# Mutating a nanobody against a Shewanella DUF2057 protein

The starting design is a 117-residue nanobody (VHH) that sits across a helix, several strands and adjoining loops of a DUF2057 domain-containing protein from Shewanella. All structures here are predicted, and every change in binding reflects a model's assessment of the interface, not a measurement.

Target sequence: MKKFISVIALSIASFASQAASVSFPESIEVLAVNGLSNVDSRYLELDQGQNLIEVQYRDLFETNAEDSNWVRSEPLYLYIDLETTANYKAFTPNIVSEEDAYLFIDNPTIKLNDGMGSEKQVSLMTHGQLMTKLLLSKQ

Starting design: EVQLVESGGGLVQPGRSLTLSCAASGFALGALVVGWYRQAPGKQRELVAAIVDERTSYADSVKGRFTISRDNAKNSIYLQMNSLRPEDTALYYCAALDLTGSSEMYWGQGTQVTVSS

This is the structural model for those sequences.
Amino acid sequence: MKKFISVIALSIASFASQAASVSFPESIEVLAVNGLSNVDSRYLELDQGQNLIEVQYRDLFETNAEDSNWVRSEPLYLYIDLETTANYKAFTPNIVSEEDAYLFIDNPTIKLNDGMGSEKQVSLMTHGQLMTKLLLSKQ
Amino acid sequence: EVQLVESGGGLVQPGRSLTLSCAASGFALGALVVGWYRQAPGKQRELVAAIVDERTSYADSVKGRFTISRDNAKNSIYLQMNSLRPEDTALYYCAALDLTGSSEMYWGQGTQVTVSS
């Protein structure tokens, strides 16, 4: 049973001095944060507690001297419970080719470093995976 | 305390419209996967519509007739139900899925929609 953060932390900034940060590599574009889609930064300052971050992997790969191709994922979702004052950094695996990119997109897992000596792997979910969880809940 | 409170249900004639509202207190809906479920008498509860950020999903039986929306400033979600049919008669629940930890569902009390002549 998870308690809702809203009782104590207030999902808005609440003007408490308690903020955490998350940064993403250039290949990860942030599309939305906690239901707000007007986001134009890879460097986020967020309230402690539960956060939902919608991202998209995208990177440009050269196939030869005259040709290049974008590789993009569908939107992906990161759920993260942010600890007060932690400065998280997200890292993708080493992706140097289109093949690496498609392997990543097929099973999108990132590492989150909390800036305090802890690092964990987190799987990103697709919209379809979220809908499947809803369909299986209380059917 | 964490609560979801539905409103807007009632008795309506076939072909008419209703708007359901769900107000949340004690948490931010924007950080959760939220949606509407319904349960008709003798039937299992079913997902009707869901919203994550600006992306929506609908049960086939309501596509084109129902629209889900979220207002983050009011911490509320809505279900606009157009062209109502008798088979839409059900108790409608607002729900939020928390995917941190053990994936808990939080449910409202429900609001009754009855579509009948």

Residues are numbered sequentially along each chain, not by an antibody scheme. Binder V33, L47, A50, S57 and L97 cover a largely hydrophobic stretch of target helix, from L130 to L135. CDR2, including binder residues 52 to 55, meets the target's G35 to S37 loop and its strand residues E54 and Y77. CDR1 lies near target G35 and Q50, while L99 and T100 of CDR3 rest against target Y79.

## R55->F

Binder R55->F is predicted to be very harmful. In the starting design, this CDR2 arginine forms a salt bridge with target E54, hydrogen bonds to target Y77 and lies against target P75 and H127. Phenylalanine offers bulk but can make neither polar interaction, which may explain the loss. The variant cannot be placed reliably on the target, so its contacts are unknown. The start remains the working design.

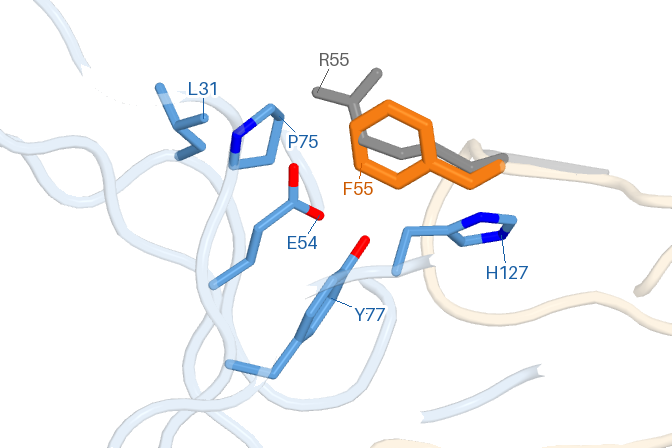
R55->F laid onto the starting pose, with the old side chain gray, the new one orange and target E54, P75, Y77 and H127 blue. Each close-up shows one of several predicted models, with close polar atoms joined by dashes; the text follows the consensus of the predictions, so the two can differ.

## D53->S

D53->S in CDR2 gives a better predicted binder. The aspartate touches target A32, G35 and E54 and hydrogen bonds to the G35 backbone, but it holds its negative charge close to that of target E54. The small, neutral serine hydrogen bonds to that glutamate instead, so the gain probably comes from exchanging repulsion for a favorable polar contact. The mutation is carried forward.

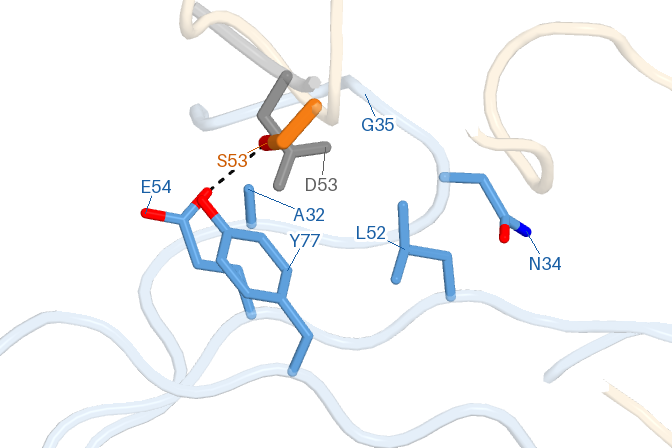
D53->S beside target A32, G35, E54 and Y77.

## D98->E

In CDR3, D98->E is predicted to be harmless, with no real gain. Aspartate hydrogen bonds to target Q50, and the longer glutamate bonds to both Q50 and target Y79. Meanwhile, binder T100 loses its hold on Q50, so the new bond may merely offset an old one. The working design keeps D98.

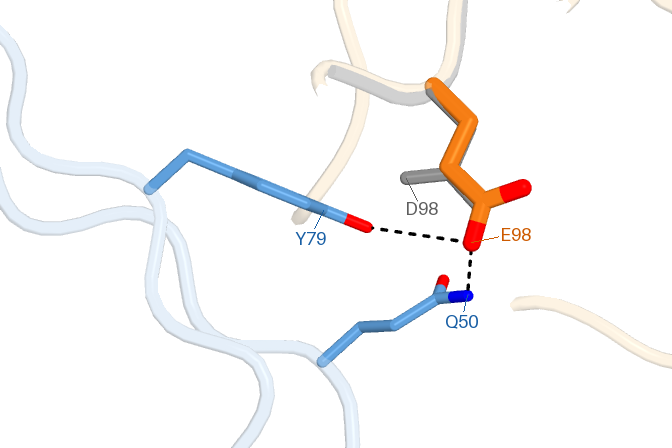
D98->E with target Q50 and Y79.

## G30->R

The G30->R variant is a poorer predicted binder. This CDR1 glycine makes a backbone-to-backbone hydrogen bond with target G35. Arginine instead leans on target N34 and bonds to the backbone of target Q50, while binder R70 loses its bond to G35 and binder L99 loses some packing. A large side chain here may shift how the nanobody sits. G30 stays.

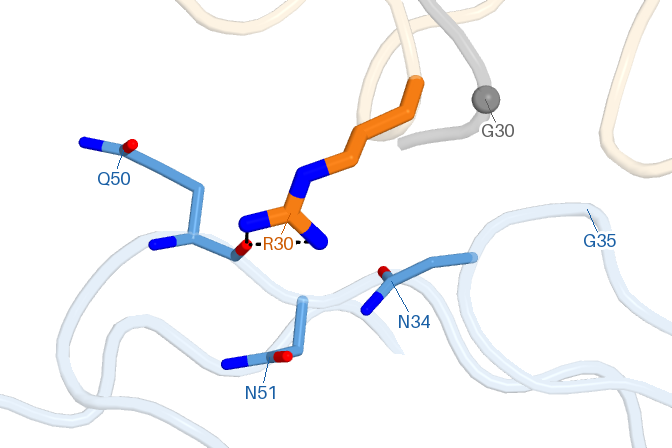
G30->R near target N34, G35, Q50 and N51.

## E54->I

The binder mutation E54->I, in CDR2, is predicted to be helpful. The glutamate hydrogen bonds to the side chain and backbone of target S37. Isoleucine gives up those bonds and fits against target A32, G35 and S37, and its binder neighbors V52 and S53 gain packing too. These small target residues seem better suited to a nonpolar cover than to a charged group, which is costly to take out of water. I54 joins the working design.

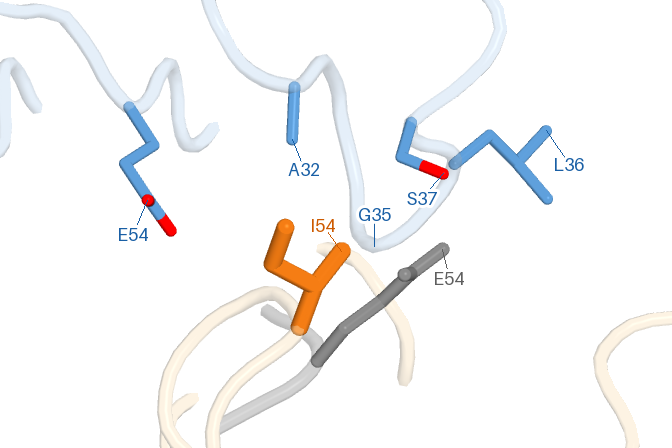
Binder E54->I against target A32, G35, L36 and S37.

## T100->S

T100->S leaves predicted binding about the same. Threonine and serine both rest on target Y79, suggesting that this CDR3 contact does not need threonine's extra methyl group. Elsewhere, binder M105 gains contact with target L134 and binder D98 loses a hydrogen bond to Y79. The working design is unchanged.

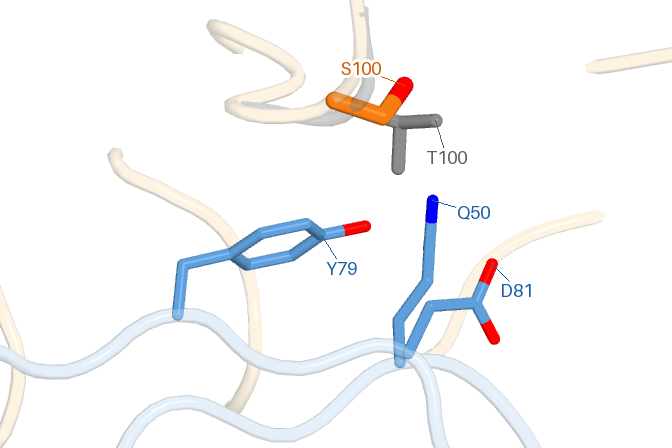
T100->S with target Q50, Y79 and D81.

## I54->G

Removing a CDR2 side chain with I54->G is predicted to be harmful. Isoleucine covers target A32, G35 and S37, whereas glycine only grazes target E54. Binder A31 and L99 also lose contacts. This supports the idea that isoleucine contributes through its own packing, although glycine's flexibility could add to the cost. I54 is retained.

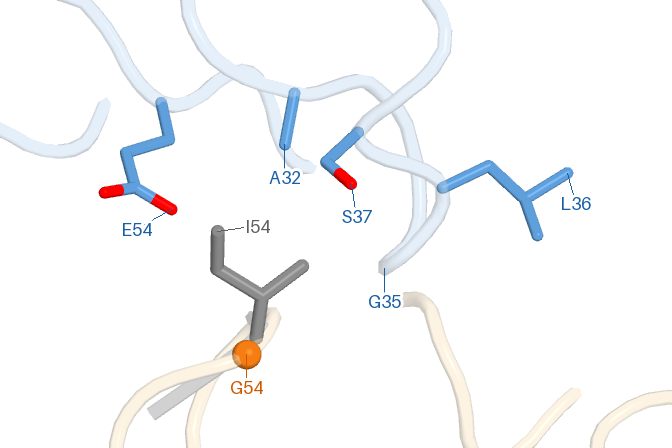
I54->G beside target A32, G35, S37 and E54.

## G30->E and S53->D

Together, G30->E and S53->D make a much poorer predicted binder. In CDR1, glutamate lies against target N34, which glycine only brushes. In CDR2, aspartate makes backbone hydrogen bonds with the target but puts a negative charge back beside target E54. Binder A50 also loses contact with target M131. Repulsion is a plausible contributor, but this variant alone cannot divide the loss between the mutations. Neither is kept.

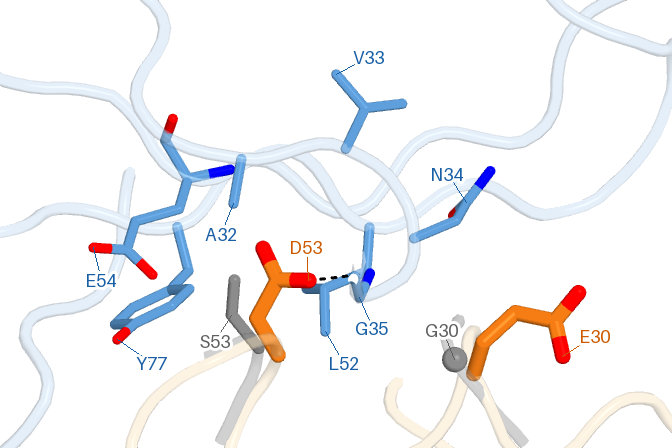
G30->E and S53->D among target N34, G35, L52, E54 and Y77.

## S53->D

On its own, S53->D is predicted to be harmful. Serine hydrogen bonds to target E54 and lies against it and target Y77. Aspartate still finds partners, including the target's G35 backbone, L52 and Y77, but these apparently fail to make up for the like charge next to E54. The loss is smaller than for the preceding pair, which suggests that G30->E adds a cost there. The working design keeps S53.

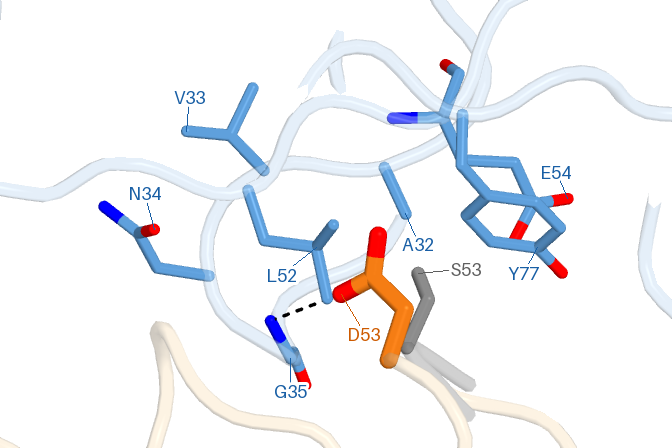
S53->D with target G35, L52, E54 and Y77.

## A31->I

The CDR1 mutation A31->I is predicted to be neutral. Alanine touches target Q50 and N51, and isoleucine extends that contact to target N34 and L52. Other contacts come and go, with binder V52 and S57 losing packing on the target helix. There appears to be room for a larger residue here, but a wider local footprint does not improve the interface as a whole. A31 stays.

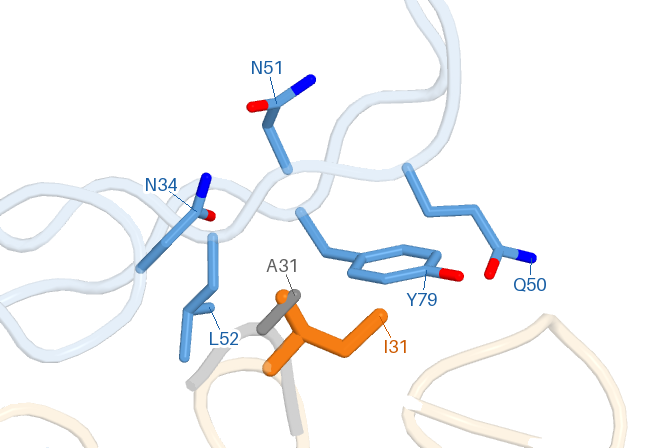
A31->I against target N34, Q50, N51 and L52.

## A31->R and R55->V

Combining A31->R with R55->V is predicted to be strongly harmful. The new CDR1 arginine trades alanine's packing for contact with target N34 and a hydrogen bond to the backbone of target Q50. In CDR2, valine touches target P75 and H127 but cannot replace the salt bridge to target E54. That missing charge pair is a likely cause, though a cost from A31->R cannot be excluded. Both mutations are dropped.

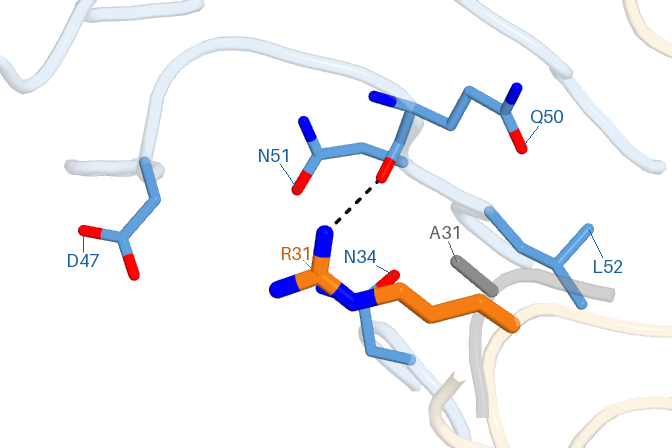
A31->R near target N34, Q50, N51 and L52.

## D98->M

With D98->M, the variant is neither a better nor a poorer predicted binder. The aspartate's hydrogen bonds to target Q50 and Y79 give way to methionine packing against Q50. Since aspartate, glutamate and methionine perform similarly, neither the charge nor the hydrogen bonds of this CDR3 position appear essential. The mutation is not carried forward.

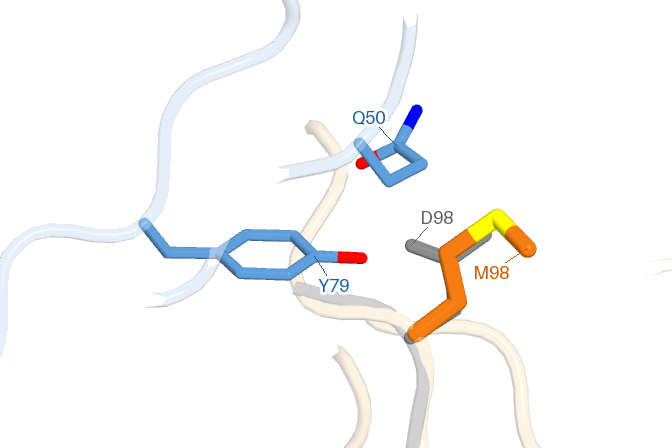
D98->M beside target Q50 and Y79.

## R55->S

R55->S yields a poorer predicted binder. Serine hydrogen bonds to target Y77, but it loses arginine's salt bridge with target E54 and its contact with target P75. Nearby, binder V52 and S57 lose contacts with the target helix. A short polar side chain seems unable to stand in for arginine's reach and positive charge, and the working design keeps R55.

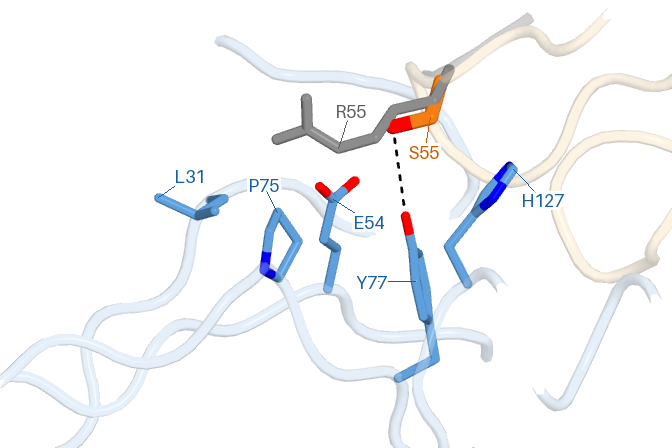
R55->S with target E54, P75, Y77 and H127.

## V52->T and I54->Y

The CDR2 pair V52->T and I54->Y is predicted to be very harmful. Threonine preserves valine's contacts with target Y77, H127 and L130 and adds hydrogen bonds to Y77 and H127. Tyrosine keeps isoleucine's contacts with target A32 and S37 but not G35. These changes do not readily explain so large a loss. Burying a hydroxyl or accommodating a bulky ring could be costly, but neither mutation is tested alone. Neither is adopted.

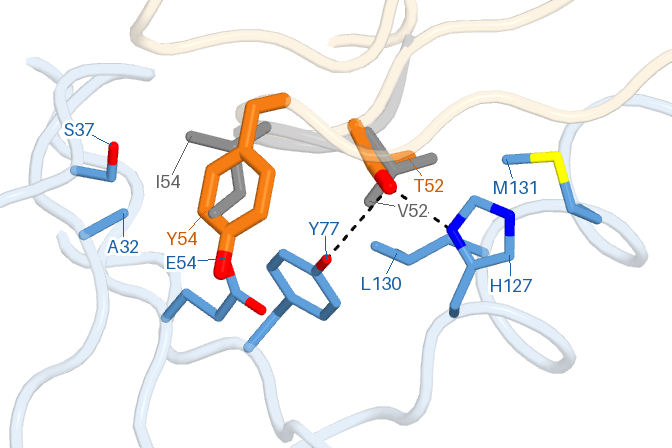
V52->T and I54->Y among target A32, S37, Y77, H127 and L130.

## S53->I and L99->H

A variant carrying S53->I and L99->H is a far poorer predicted binder. In the working design, S53 hydrogen bonds to target E54, and L99 in CDR3 nestles against target Y79, L130 and K133. Isoleucine's side chain cannot make that bond, and histidine brings a polar ring to a mostly nonpolar contact. Either could matter, but the modelled complex is too uncertain to show new contacts. S53 and L99 remain.

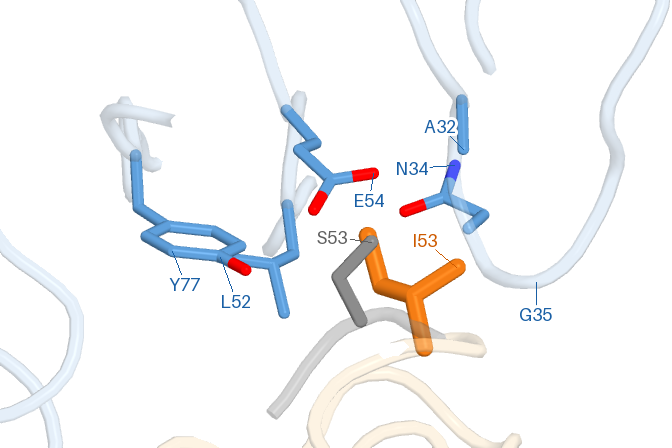
S53->I near target G35, L52, E54 and Y77.

## S57->K

S57->K is predicted to be harmless but brings no advantage. Both residues touch target M131 from CDR2, and the packing shifts elsewhere include gains as well as losses. Lysine may lay its carbon chain against the methionine while leaving its charge in water, which would explain the tolerance. The working design keeps S57.

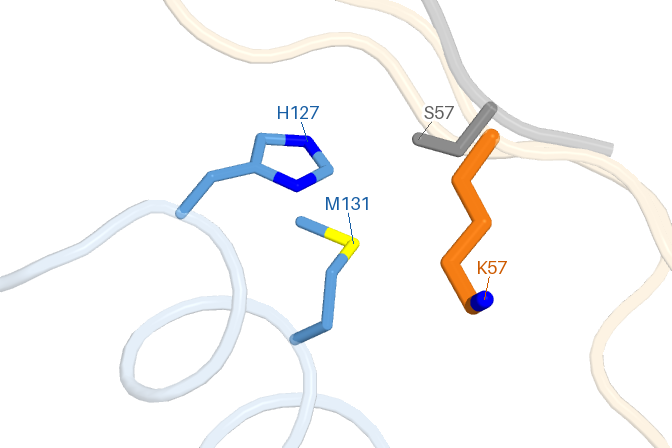
S57->K beside target H127 and M131.

## L32->Y and T100->S

Pairing L32->Y with T100->S is predicted to be helpful. The CDR1 leucine hardly reaches target Q50 and L52, whereas tyrosine lies against Q50 and hydrogen bonds to it. Serine keeps threonine's contact with target Y79, and binder L99 gains contact with target L52. Because T100->S alone makes little difference to the same working design, the tyrosine probably supplies the gain, its ring and hydroxyl both suiting a glutamine partner. Cooperation between the mutations remains possible, and both are carried forward.

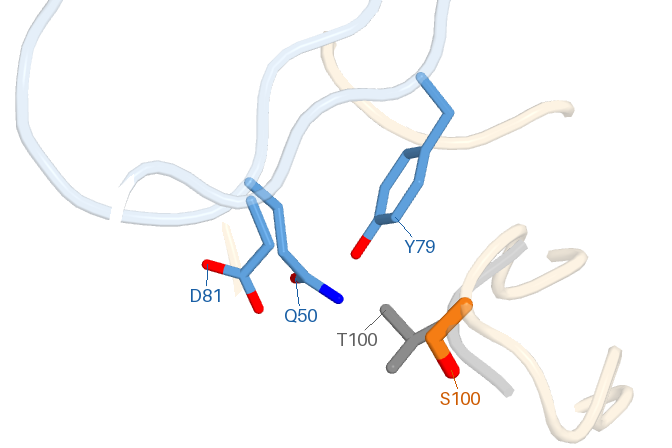
T100->S near target Q50, Y79 and D81.

## R55->Y

R55->Y makes the design a poorer predicted binder. Tyrosine hydrogen bonds to target E54 and touches target H127, but the salt bridge and the contact with target P75 are gone. Binder I54 also loses contact with target A32. A neutral hydrogen bond appears not to replace the charge pair, in keeping with the other substitutions at this position. R55 stays.

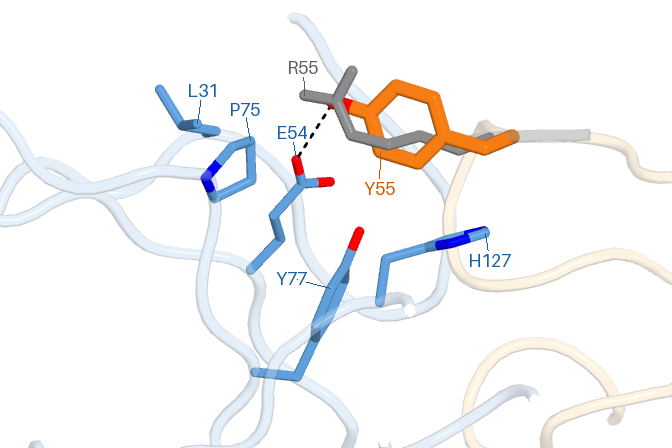
R55->Y with target E54, P75, Y77 and H127.

## The design with L32->Y, D53->S, E54->I and T100->S

The best design overall carries these four mutations. It is a far better predicted binder than the start, and its interface is modelled with confidence.

Final sequence: EVQLVESGGGLVQPGRSLTLSCAASGFALGAYVVGWYRQAPGKQRELVAAIVSIRTSYADSVKGRFTISRDNAKNSIYLQMNSLRPEDTALYYCAALDLSGSSEMYWGQGTQVTVSS

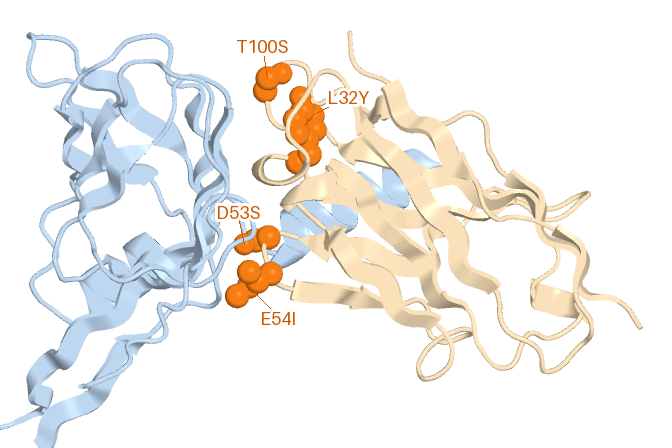
The final complex, with the target pale blue, the binder pale orange and the side chains from L32->Y, D53->S, E54->I and T100->S as orange spheres.

## What this target wants from a binder

The predictions favor a CDR2 matched to target E54 and its surroundings. That means arginine at binder position 55 for a salt bridge, a small neutral hydrogen bond donor such as serine at 53, and a branched nonpolar residue such as isoleucine at 54 to cover target A32, G35 and S37. In CDR1, they appear to favor tyrosine at 32, reaching target Q50.

Binder V33, L47, A50, V52, L97 and L99 provide hydrophobic cover for the target helix, although no variant isolates their contributions. Binder positions 31, 57, 98 and 100 each tolerate the single mutations tried, with no predicted gain.

The predictions argue against a negative charge at binder position 53, an uncharged replacement for R55, glycine at 54 and a long charged side chain at 30. They also disfavor V52->T combined with I54->Y, and S53->I combined with L99->H. Extra contacts alone do not reliably improve predicted binding, which seems to depend more on matching each side chain's charge, size and polarity to the patch it meets.